The target is Prp, a ribosomal processing cysteine protease from Bacillaceae. The site on it is a largely hydrophobic stretch of helix, together with the strands and loops alongside.

Target sequence: MKNKKYQLGLIYIITTIMFMSGCNNENFNGQIEKGDTTINIEDYNSNDGVTALFIKNSNDFIYRVIVNGETNYSEYGTDILASAISVLTINTVNSLNELTDNELSFNHEPINGLPSIEIEMNNFGSEVDKEKSIVLIKSLKLGLKQIEQEYGDEYFKVMEISDNK

Starting minibinder, 74 residues: QEEVKFSPPNLTILASSAKYIAKKKGDDELAASLAEKFKAALESGDYKVPREDLNKLREKVGPKDFFAQYLLNQ

The predicted pose of the binder on its target:
């Protein structure tokens, strides 16, 4: 079965991906309240590391996640830190896309020429999709915070901010 | 047989990586061509790219482009 939400959202993928929520049976109002939509991860980046920025609204719901930067953790081989960040981030993006009927935006354009993954939830498909999204994002934050704790914030930093400020 | 299908988010990461390489390494025409091919695969909705093109991107991707490295070394 084709996934129609992928086709509708893919026309602008290099700059922004938008996946439209599909065919739910009820007129669920999944509107997500957002404050300051101009938050720029560049205000939070370190010069030589990766920053994961979690942005929440006034209801304490994290609706936007940005992971940007590059690691210099290892010059001699496999970058274990970068691999851990990649698997957690990419799995969460794919899980939101495959396991929820949310309206999602993806923006993977480099920020200051550095690799970036950004996902933003624009509308929930249902209350169940909202609950799935909460768990998936909290799981990502937990895993990334554990990595930050293990390696220190010199190479990888996890931040959470409110869109009120 | 020699095409690989990606999820839309994963193919977007690869397209963005190719665009990044083209920009960072000064008019890398191969990387720019790969970015356009991956974008076209996304727009067509089949999400398939030739393995030869993935191999070309893999040869270009630096060790610090960790999202692309993860996808290309699966």
């Amino acid at each position: 079965m084709k996934n129609k939400k992928y086709q509708l959202g893919l026309i602008y993928i290099i700059t922004t991906i938008m996946f439209m929520s599909g065919c739910n049976n009820e007129n669920f109002n999944g509107q997500i309240e957002k404050g300051d939509t101009t938050i720029n991860i560049e205000d939070y980046n370190s010069n030589d590391g990766v920053t994961a920025l979690f942005i929440k609204n006034s209801n304490d719901f994290i609706y936007r996640v940005i992971v940007n930067g590059e690691t210099n953790y290892s010059e001699y081989g496999t970058d274990i830190l970068a691999s851990a960040i990649s698997v957690l981030t990419i799995n969460t993006v794919n899980s939101l896309n495959e396991l929820t009927d949310n309206e999602l935006s993806f923006n993977h354009e480099p920020i200051n020429g550095l690799p970036s993954i950004e996902i933003e939830m624009n509308n929930f498909g249902s209350e169940v999709d909202k609950e799935k999204s909460i768990v998936l994002i909290k799981s990502l934050k937990l895993g990334l915070k554990q990595i930050e704790q293990e390696y220190g914030d010199e190479y990888f930093k996890v931040m959470e901010i409110s869109d009120n400020k | 047989q020699e095409e690989v299908k990606f999820s839309p988010p994963n193919l977007t990461i690869l397209a963005s990586s190719a665009k990044y390489i083209a920009k960072k390494k000064g008019d890398d025409e191969l990387a720019a061509s790969l970015a356009e091919k991956f974008k076209a695969a996304l727009e067509s909705g089949d999400y398939k790219v030739p393995r030869e093109d993935l191999n070309k991107l893999r040869e270009k991707v630096g060790p610090k482009d960790f999202f692309a490295q993860y996808l290309l070394n699966q």

The binder meets this site mainly with its first and fourth helices. The first lies against target residues I90, V93, N94, F106 and H108, while the fourth covers the target helix from A82 to I90 and reaches target P115 and I117. All structures and changes in binding described here are computed, with none measured in the laboratory. Each step mutates the best design so far and is compared with it.

Step 1 changes Y to I at position 47, a binder loop residue with no steady contact with the target. The modelled interface deteriorates. I47 makes no lasting contact either, and binder F67 loses touch with target T89. Any effect is presumably indirect, perhaps through the shape of the loop.

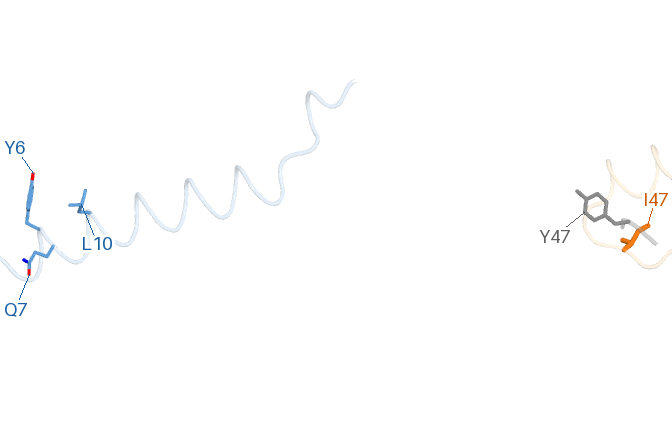
Y to I at position 47 near target Y6, Q7 and L10, with the old side chain in gray, the new one in orange and target residues in blue. These views use one predicted model apiece and draw its polar contacts as dashes; the description keeps to bonds found in a majority of the models.

Step 2 makes two mutations in the fourth helix, F to P at position 66 and Y to F at position 70. F66 rests against target V50 and A82 and forms a backbone hydrogen bond with target S86, while Y70 covers target S86, V87 and I90. Predicted binding is much weaker, and the binder can no longer be placed with confidence. Proline has no backbone NH and could disrupt the bond to S86, although its effect cannot be separated from that of the other mutation.

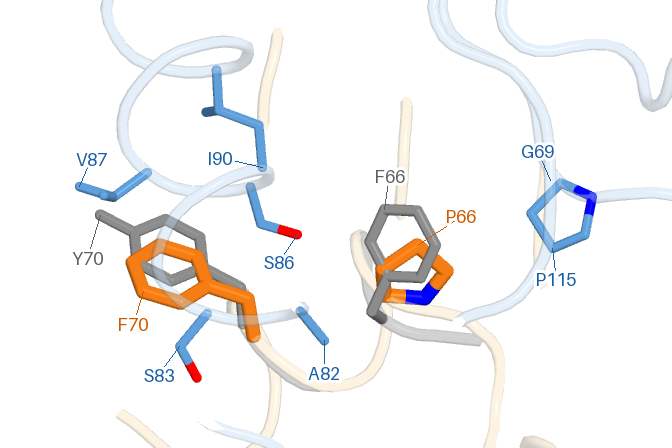
F to P at position 66 and Y to F at position 70, with target A82, S86, V87 and I90.

Step 3 changes only Y to L at position 70, replacing the ring that lies over target S86, V87 and I90. This is predicted to destabilize the complex severely. No reliable pose remains to explain why, and since leucine is also hydrophobic, simple chemistry offers little help.

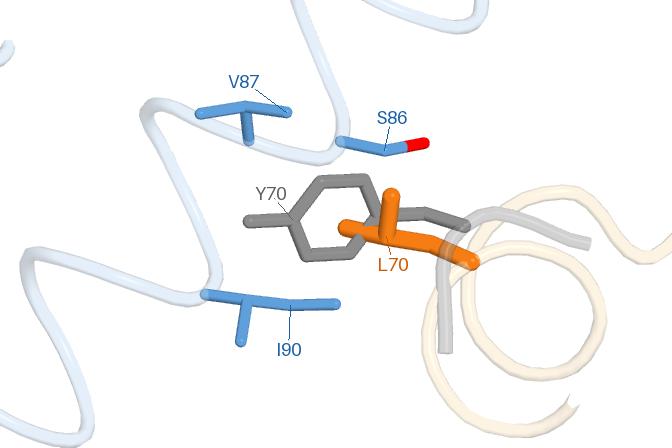
Y to L at position 70, with target S86, V87 and I90.

Step 4 combines N to Q at position 10 with F to T at position 66. N10, in the first helix, hydrogen bonds to target N94, and the ring of F66 meets target V50 and A82. The modelled interface deteriorates sharply, leaving the binding mode uncertain. The longer glutamine may misplace its amide, the small threonine may leave a hydrophobic patch uncovered, or both may contribute.

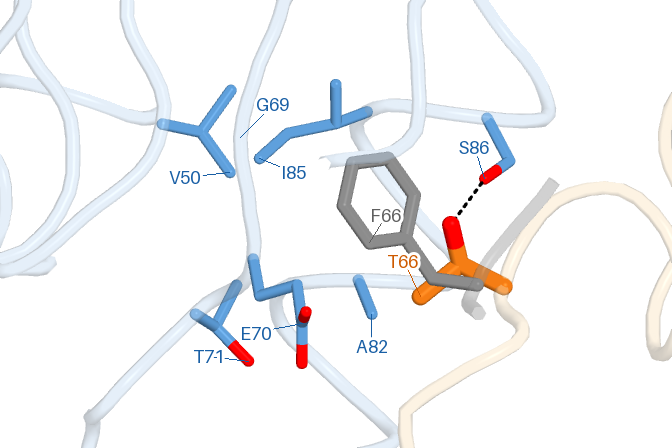
F to T at position 66, with target V50, A82, I85 and S86.

Step 5 changes F to S at position 67. This fourth-helix ring sits in a pocket lined by target V67, S86, T89, I90, P115, S116 and I117. The mutation is predicted to impair binding greatly, and no dependable pose emerges. A small polar serine would probably leave this mostly nonpolar pocket empty.

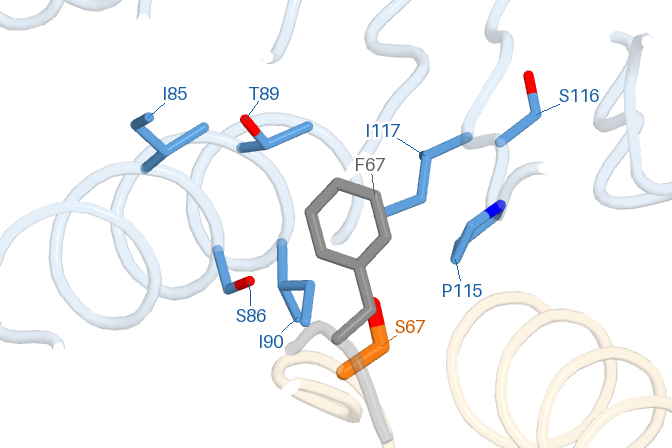
F to S at position 67, with target S86, T89, I90, P115 and I117.

Step 6 changes I to R at position 13, where the first helix presses against target I90, H108 and I117. Predicted binding is far weaker, with no trustworthy placement of the binder. The likely difficulty is fitting a long, charged side chain against target isoleucines, which cannot compensate it for the loss of water.

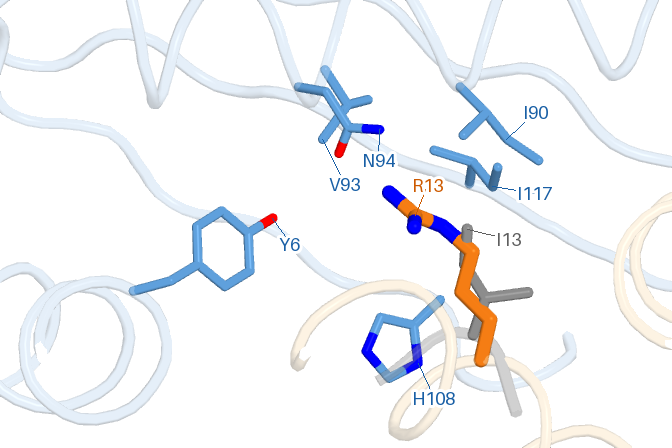
I to R at position 13, with target I90, V93, H108 and I117.

Step 7 pairs T to S at position 12 with D to S at position 65. T12, in the first helix, touches target H108, and the loop residue D65 grazes target P115. The pair is predicted to destabilize the complex. S12 still meets H108, but S65 has no steady partner and binder F67 loses target T89. Binder K19 gains contact with target P110, and binder Y20 and K24 form a hydrogen bond and a salt bridge, respectively, with target E70. Additional polar contacts evidently do not guarantee a better prediction. The starting design remains the best design so far.

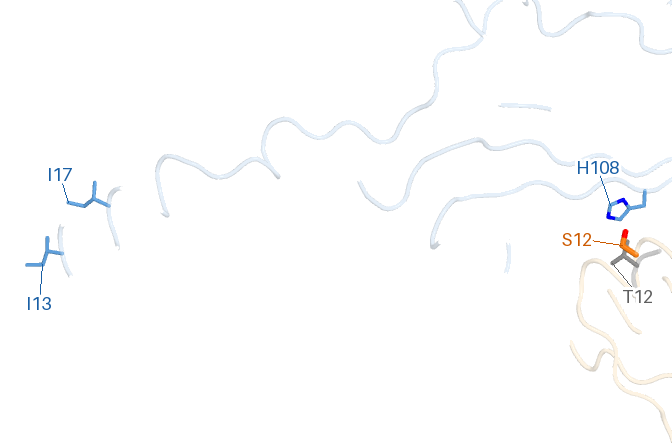
T to S at position 12, with target I13, I17 and H108.

Step 8 changes K to T at position 39, a second-helix residue that does not consistently touch the target. The modelled interface improves. T39 has no steady contact either, but the binder shifts and its K19 loses a salt bridge with target E109. These contacts do not explain the gain. The variant becomes the best design so far, and T39 is carried forward.

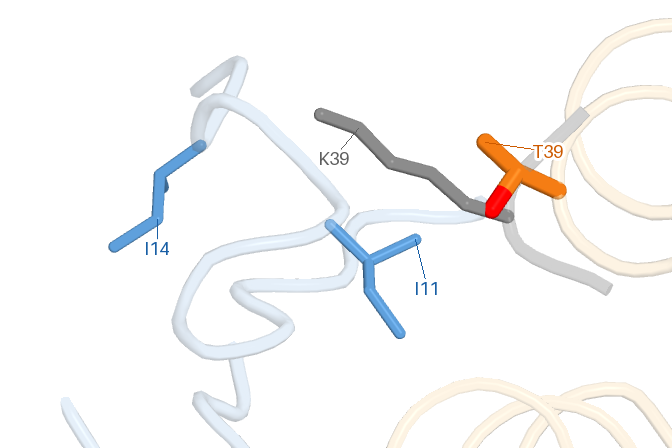
K to T at position 39, with target I11 and I14.

Step 9 introduces L to F at position 42 and F to Q at position 66. L42, in the second helix, brushes target L8, while F66 now lies against target V50, A82 and P115. Predicted binding is weaker. In a shifted pose, F42 finds no steady partner. Q66 keeps target A82 and the backbone bond to S86 and adds a hydrogen bond to the backbone of target G69, but gives up V50 and P115. Binder F67 also loses target T89. The new bond may be poor compensation for lost hydrophobic packing, though position 42 could share responsibility.

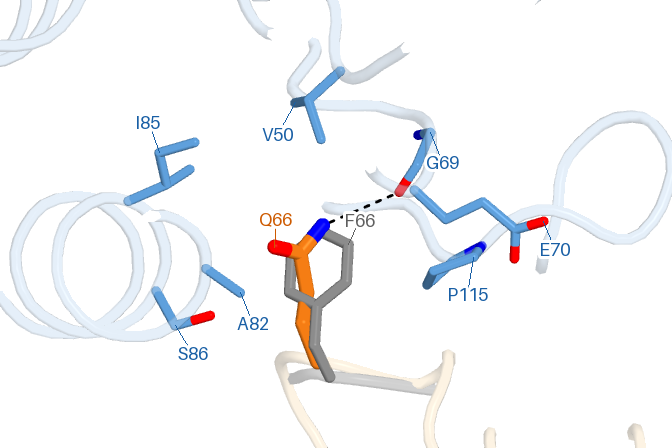
F to Q at position 66, with target V50, G69, A82, S86 and P115.

Step 10 changes K to Y at position 64 and Y to F at position 70. The loop residue K64 forms a salt bridge with target E70, and binder Y70 covers target S86, V87 and I90. Together the mutations are predicted to stabilize the complex. Y64 only skims target P115, and F70 retains S86 and V87. As the pose shifts, binder T12 moves from target H108 to F106, binder I13 also reaches F106, and binder S16 hydrogen bonds to H108. This reseating of the first helix may account for the gain, which cannot be assigned to either mutation alone. Both are kept in the best design so far.

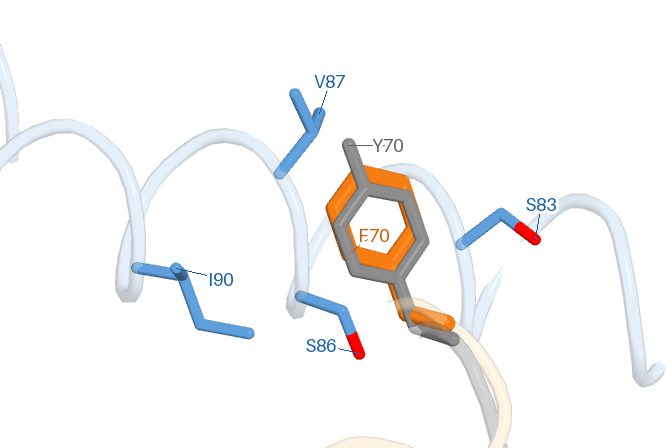
Y to F at position 70, with target S83, S86, V87 and I90.

Step 11 combines T to V at position 12 with Y to E at position 47. T12 now rests on target F106, while Y47 still has no steady contact. Predicted binding is stronger. The pose moves again, V12 stays on F106, E47 has no lasting partner, and binder S16 loses its hydrogen bond to target H108. Valine resembles threonine with a methyl in place of the hydroxyl, which plausibly suits an aromatic neighbor, but E47 may also contribute indirectly. The best design so far now carries both mutations.

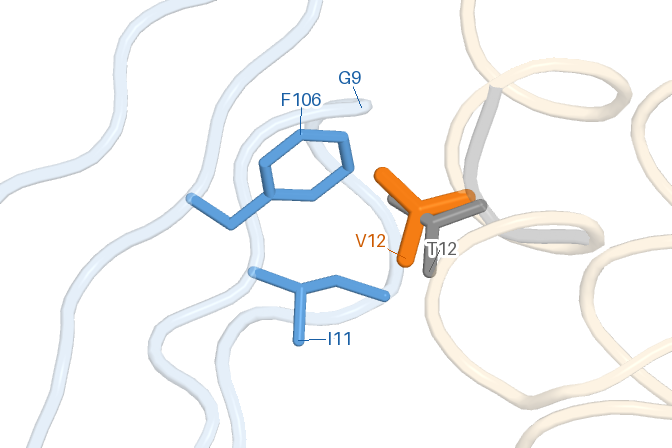
T to V at position 12, with target G9, I11 and F106 and the old binder laid onto the new pose.

Step 12 changes F to M at position 67, whose pocket now includes target H108 along with V67, T89, I90, P115 and I117. The modelled interface deteriorates greatly, and the pose becomes unreliable. Methionine is hydrophobic but narrow and flexible, so the pocket probably selects for the shape of a flat ring as well as for nonpolar character.

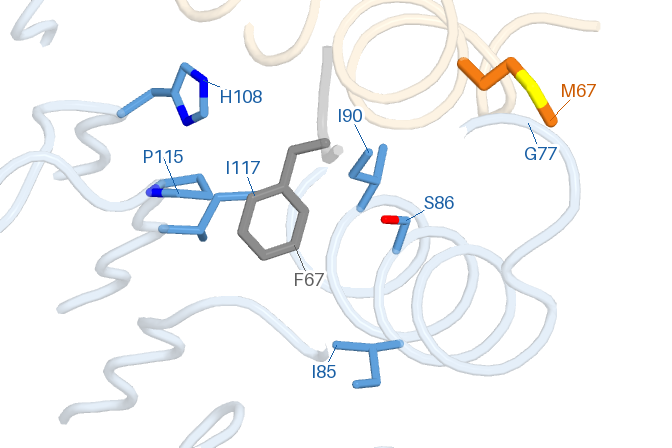
F to M at position 67, with target I85, S86, I90, H108, P115 and I117 and the variant laid onto the earlier design's pose.

Step 13 makes P to Y at position 63 and F to Q at position 67. P63 is a loop residue without steady target contact, whereas F67 fills the pocket just described. The combination is predicted to impair binding severely, and the binder finds no convincing position. Burying a polar amide in place of the ring is the likely cause, given the single mutations at 67, although losing the proline may also alter the loop.

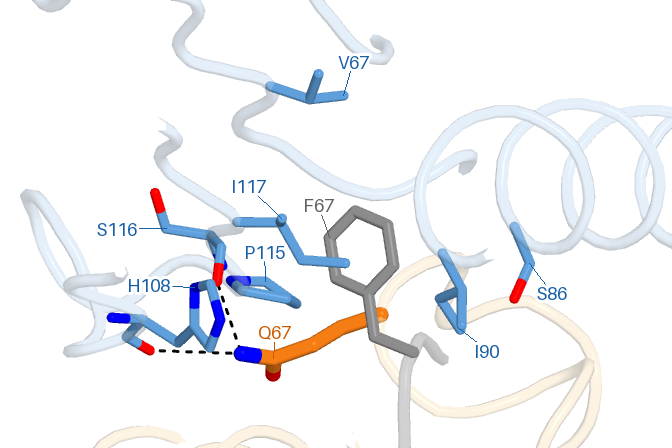
F to Q at position 67, with target V67, I90, H108, P115 and I117.

Step 14 changes F to A at position 70, removing the ring that lies on target S86 and V87. Predicted binding is essentially unchanged. A70 makes only glancing contact with target S86 and I90, so the ring appears dispensable here. The contrast with leucine in step 3 suggests that tolerance at this position depends on the rest of the design. The best design so far keeps F70.

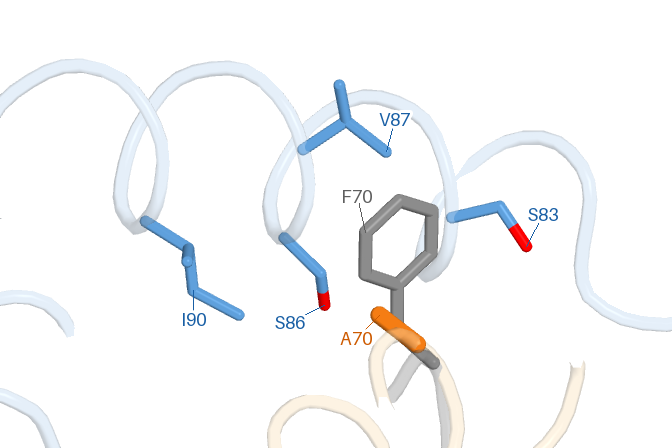
F to A at position 70, with target S83, S86, V87 and I90.

Step 15 pairs P to T at position 9 with F to Y at position 67. P9, in the first helix, nestles against target V93, N94, N97 and F106, and F67 reaches target V67 and T89 in its pocket. The mutations are predicted to destabilize the complex strongly. T9 keeps V93 and F106 and hydrogen bonds to N97, but loses N94. Y67 stays in the pocket and touches target I85, yet loses target V67 and T89. The added hydroxyl may keep the ring from seating properly, though either mutation could be at fault.

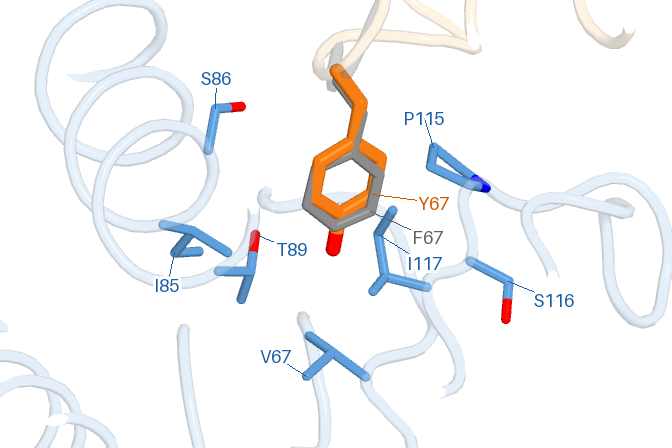
F to Y at position 67, with target V67, I85, T89, P115 and I117.

Step 16 combines G to D at position 62, a loop residue with no steady target contact, with F to Y at position 67 in the pocket. Predicted binding is much weaker. D62 gains no partner, and Y67 again lacks contact with target V67 and T89. Tyrosine is never tested alone, but the same loss alongside two different mutations suggests that the pocket accommodates its hydroxyl poorly.

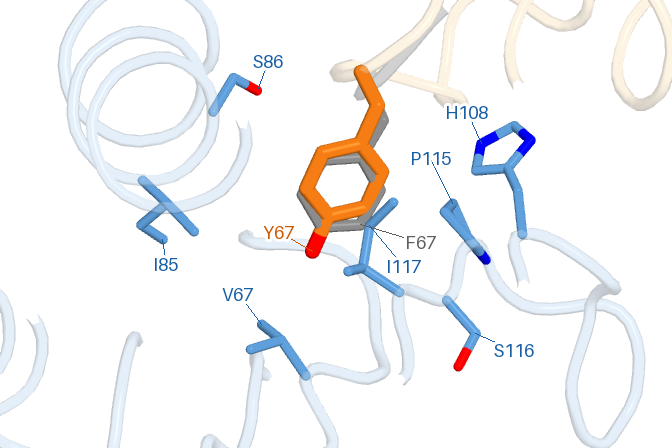
F to Y at position 67, with target V67, I85, H108, P115 and I117.

Step 17 changes P to Q at position 9 and D to S at position 65. P9 fits against target V93, N94, N97 and F106, and D65 now hydrogen bonds to target H108. The modelled interface deteriorates markedly, with no credible pose to inspect. Glutamine may fit poorly where the compact proline sat, and serine may be too short to reach H108. Their contributions cannot be separated.

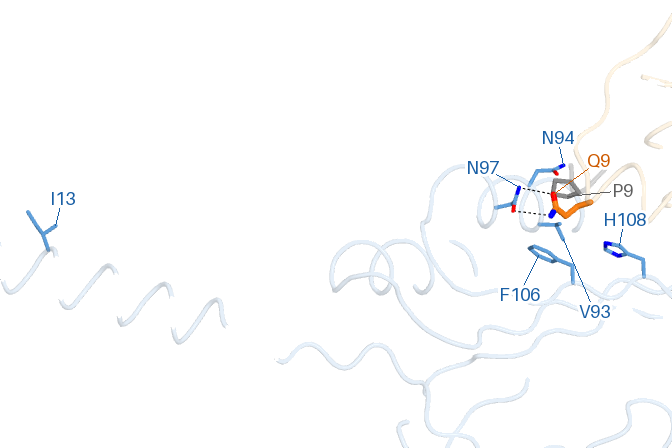
P to Q at position 9, with target V93, N94, N97 and F106.

Step 18 makes V to I at position 12 and F to I at position 70. V12 touches target F106, and F70 touches target S86 and V87. The modelled interface holds about level. I12 keeps F106 and adds target Y12 and I14, and I70 adds target S83, while binder L71 loses target I90. Both positions seem to accept another nonpolar side chain, although opposing effects could cancel. Neither mutation is retained.

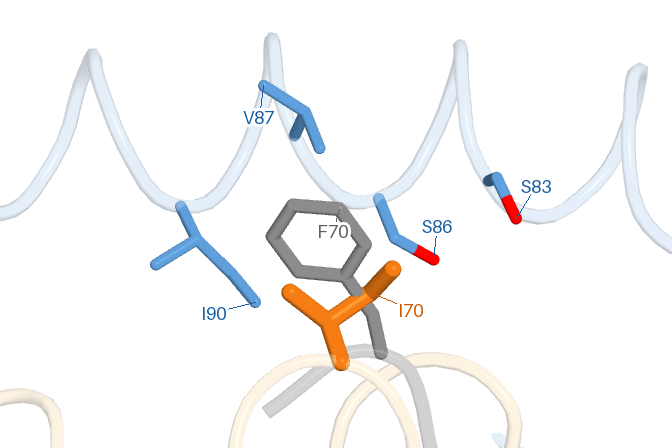
F to I at position 70, with target S83, S86, V87 and I90.

The best design overall is the one from step 11. It carries T to V at position 12, K to T at position 39, Y to E at position 47, K to Y at position 64 and Y to F at position 70. Its interface is modelled with confidence, and its predicted binding is much stronger than that of the starting design.

Final sequence: QEEVKFSPPNLVILASSAKYIAKKKGDDELAASLAEKFTAALESGDEKVPREDLNKLREKVGPYDFFAQFLLNQ

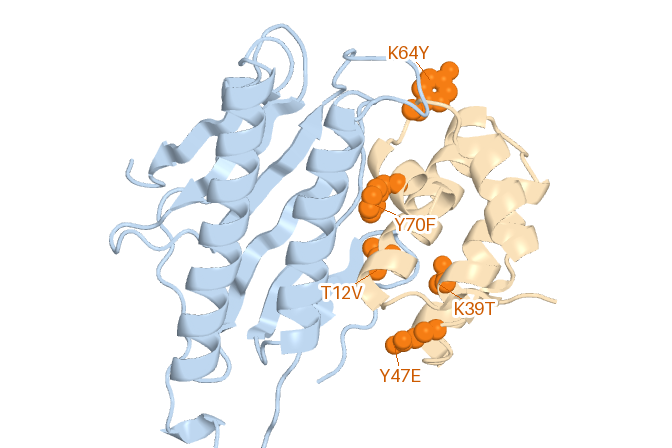
The whole final complex, with the target in pale blue, the binder in pale orange and the side chains that differ from the start as orange spheres.

Against this target, the predictions most clearly favor phenylalanine at binder position 67, in the pocket formed by target V67, T89, I90, P115 and I117. Every variant with a smaller, more flexible or more polar residue there fares far worse, even those with tyrosine. They also favor isoleucine over arginine at binder position 13, against target I90, F106 and H108. Paired mutations give less direct support for keeping binder F66 over target V50 and A82 with its backbone bond to S86, binder P9 against target V93 and F106, and the hydrogen bonds from binder N10 and D65 to target N94 and H108, respectively.

A nonpolar valine or isoleucine appears to suit binder position 12, beside target F106. Position 70 accepts phenylalanine, alanine or isoleucine in the improved design, although leucine fares badly in the starting one. Positions with no steady contact, such as 39 and 47, can also move the prediction. On the whole, the predictions favor preserving close hydrophobic packing along the target helix, and disfavor putting charge into that surface or trading its packing for extra hydrogen bonds.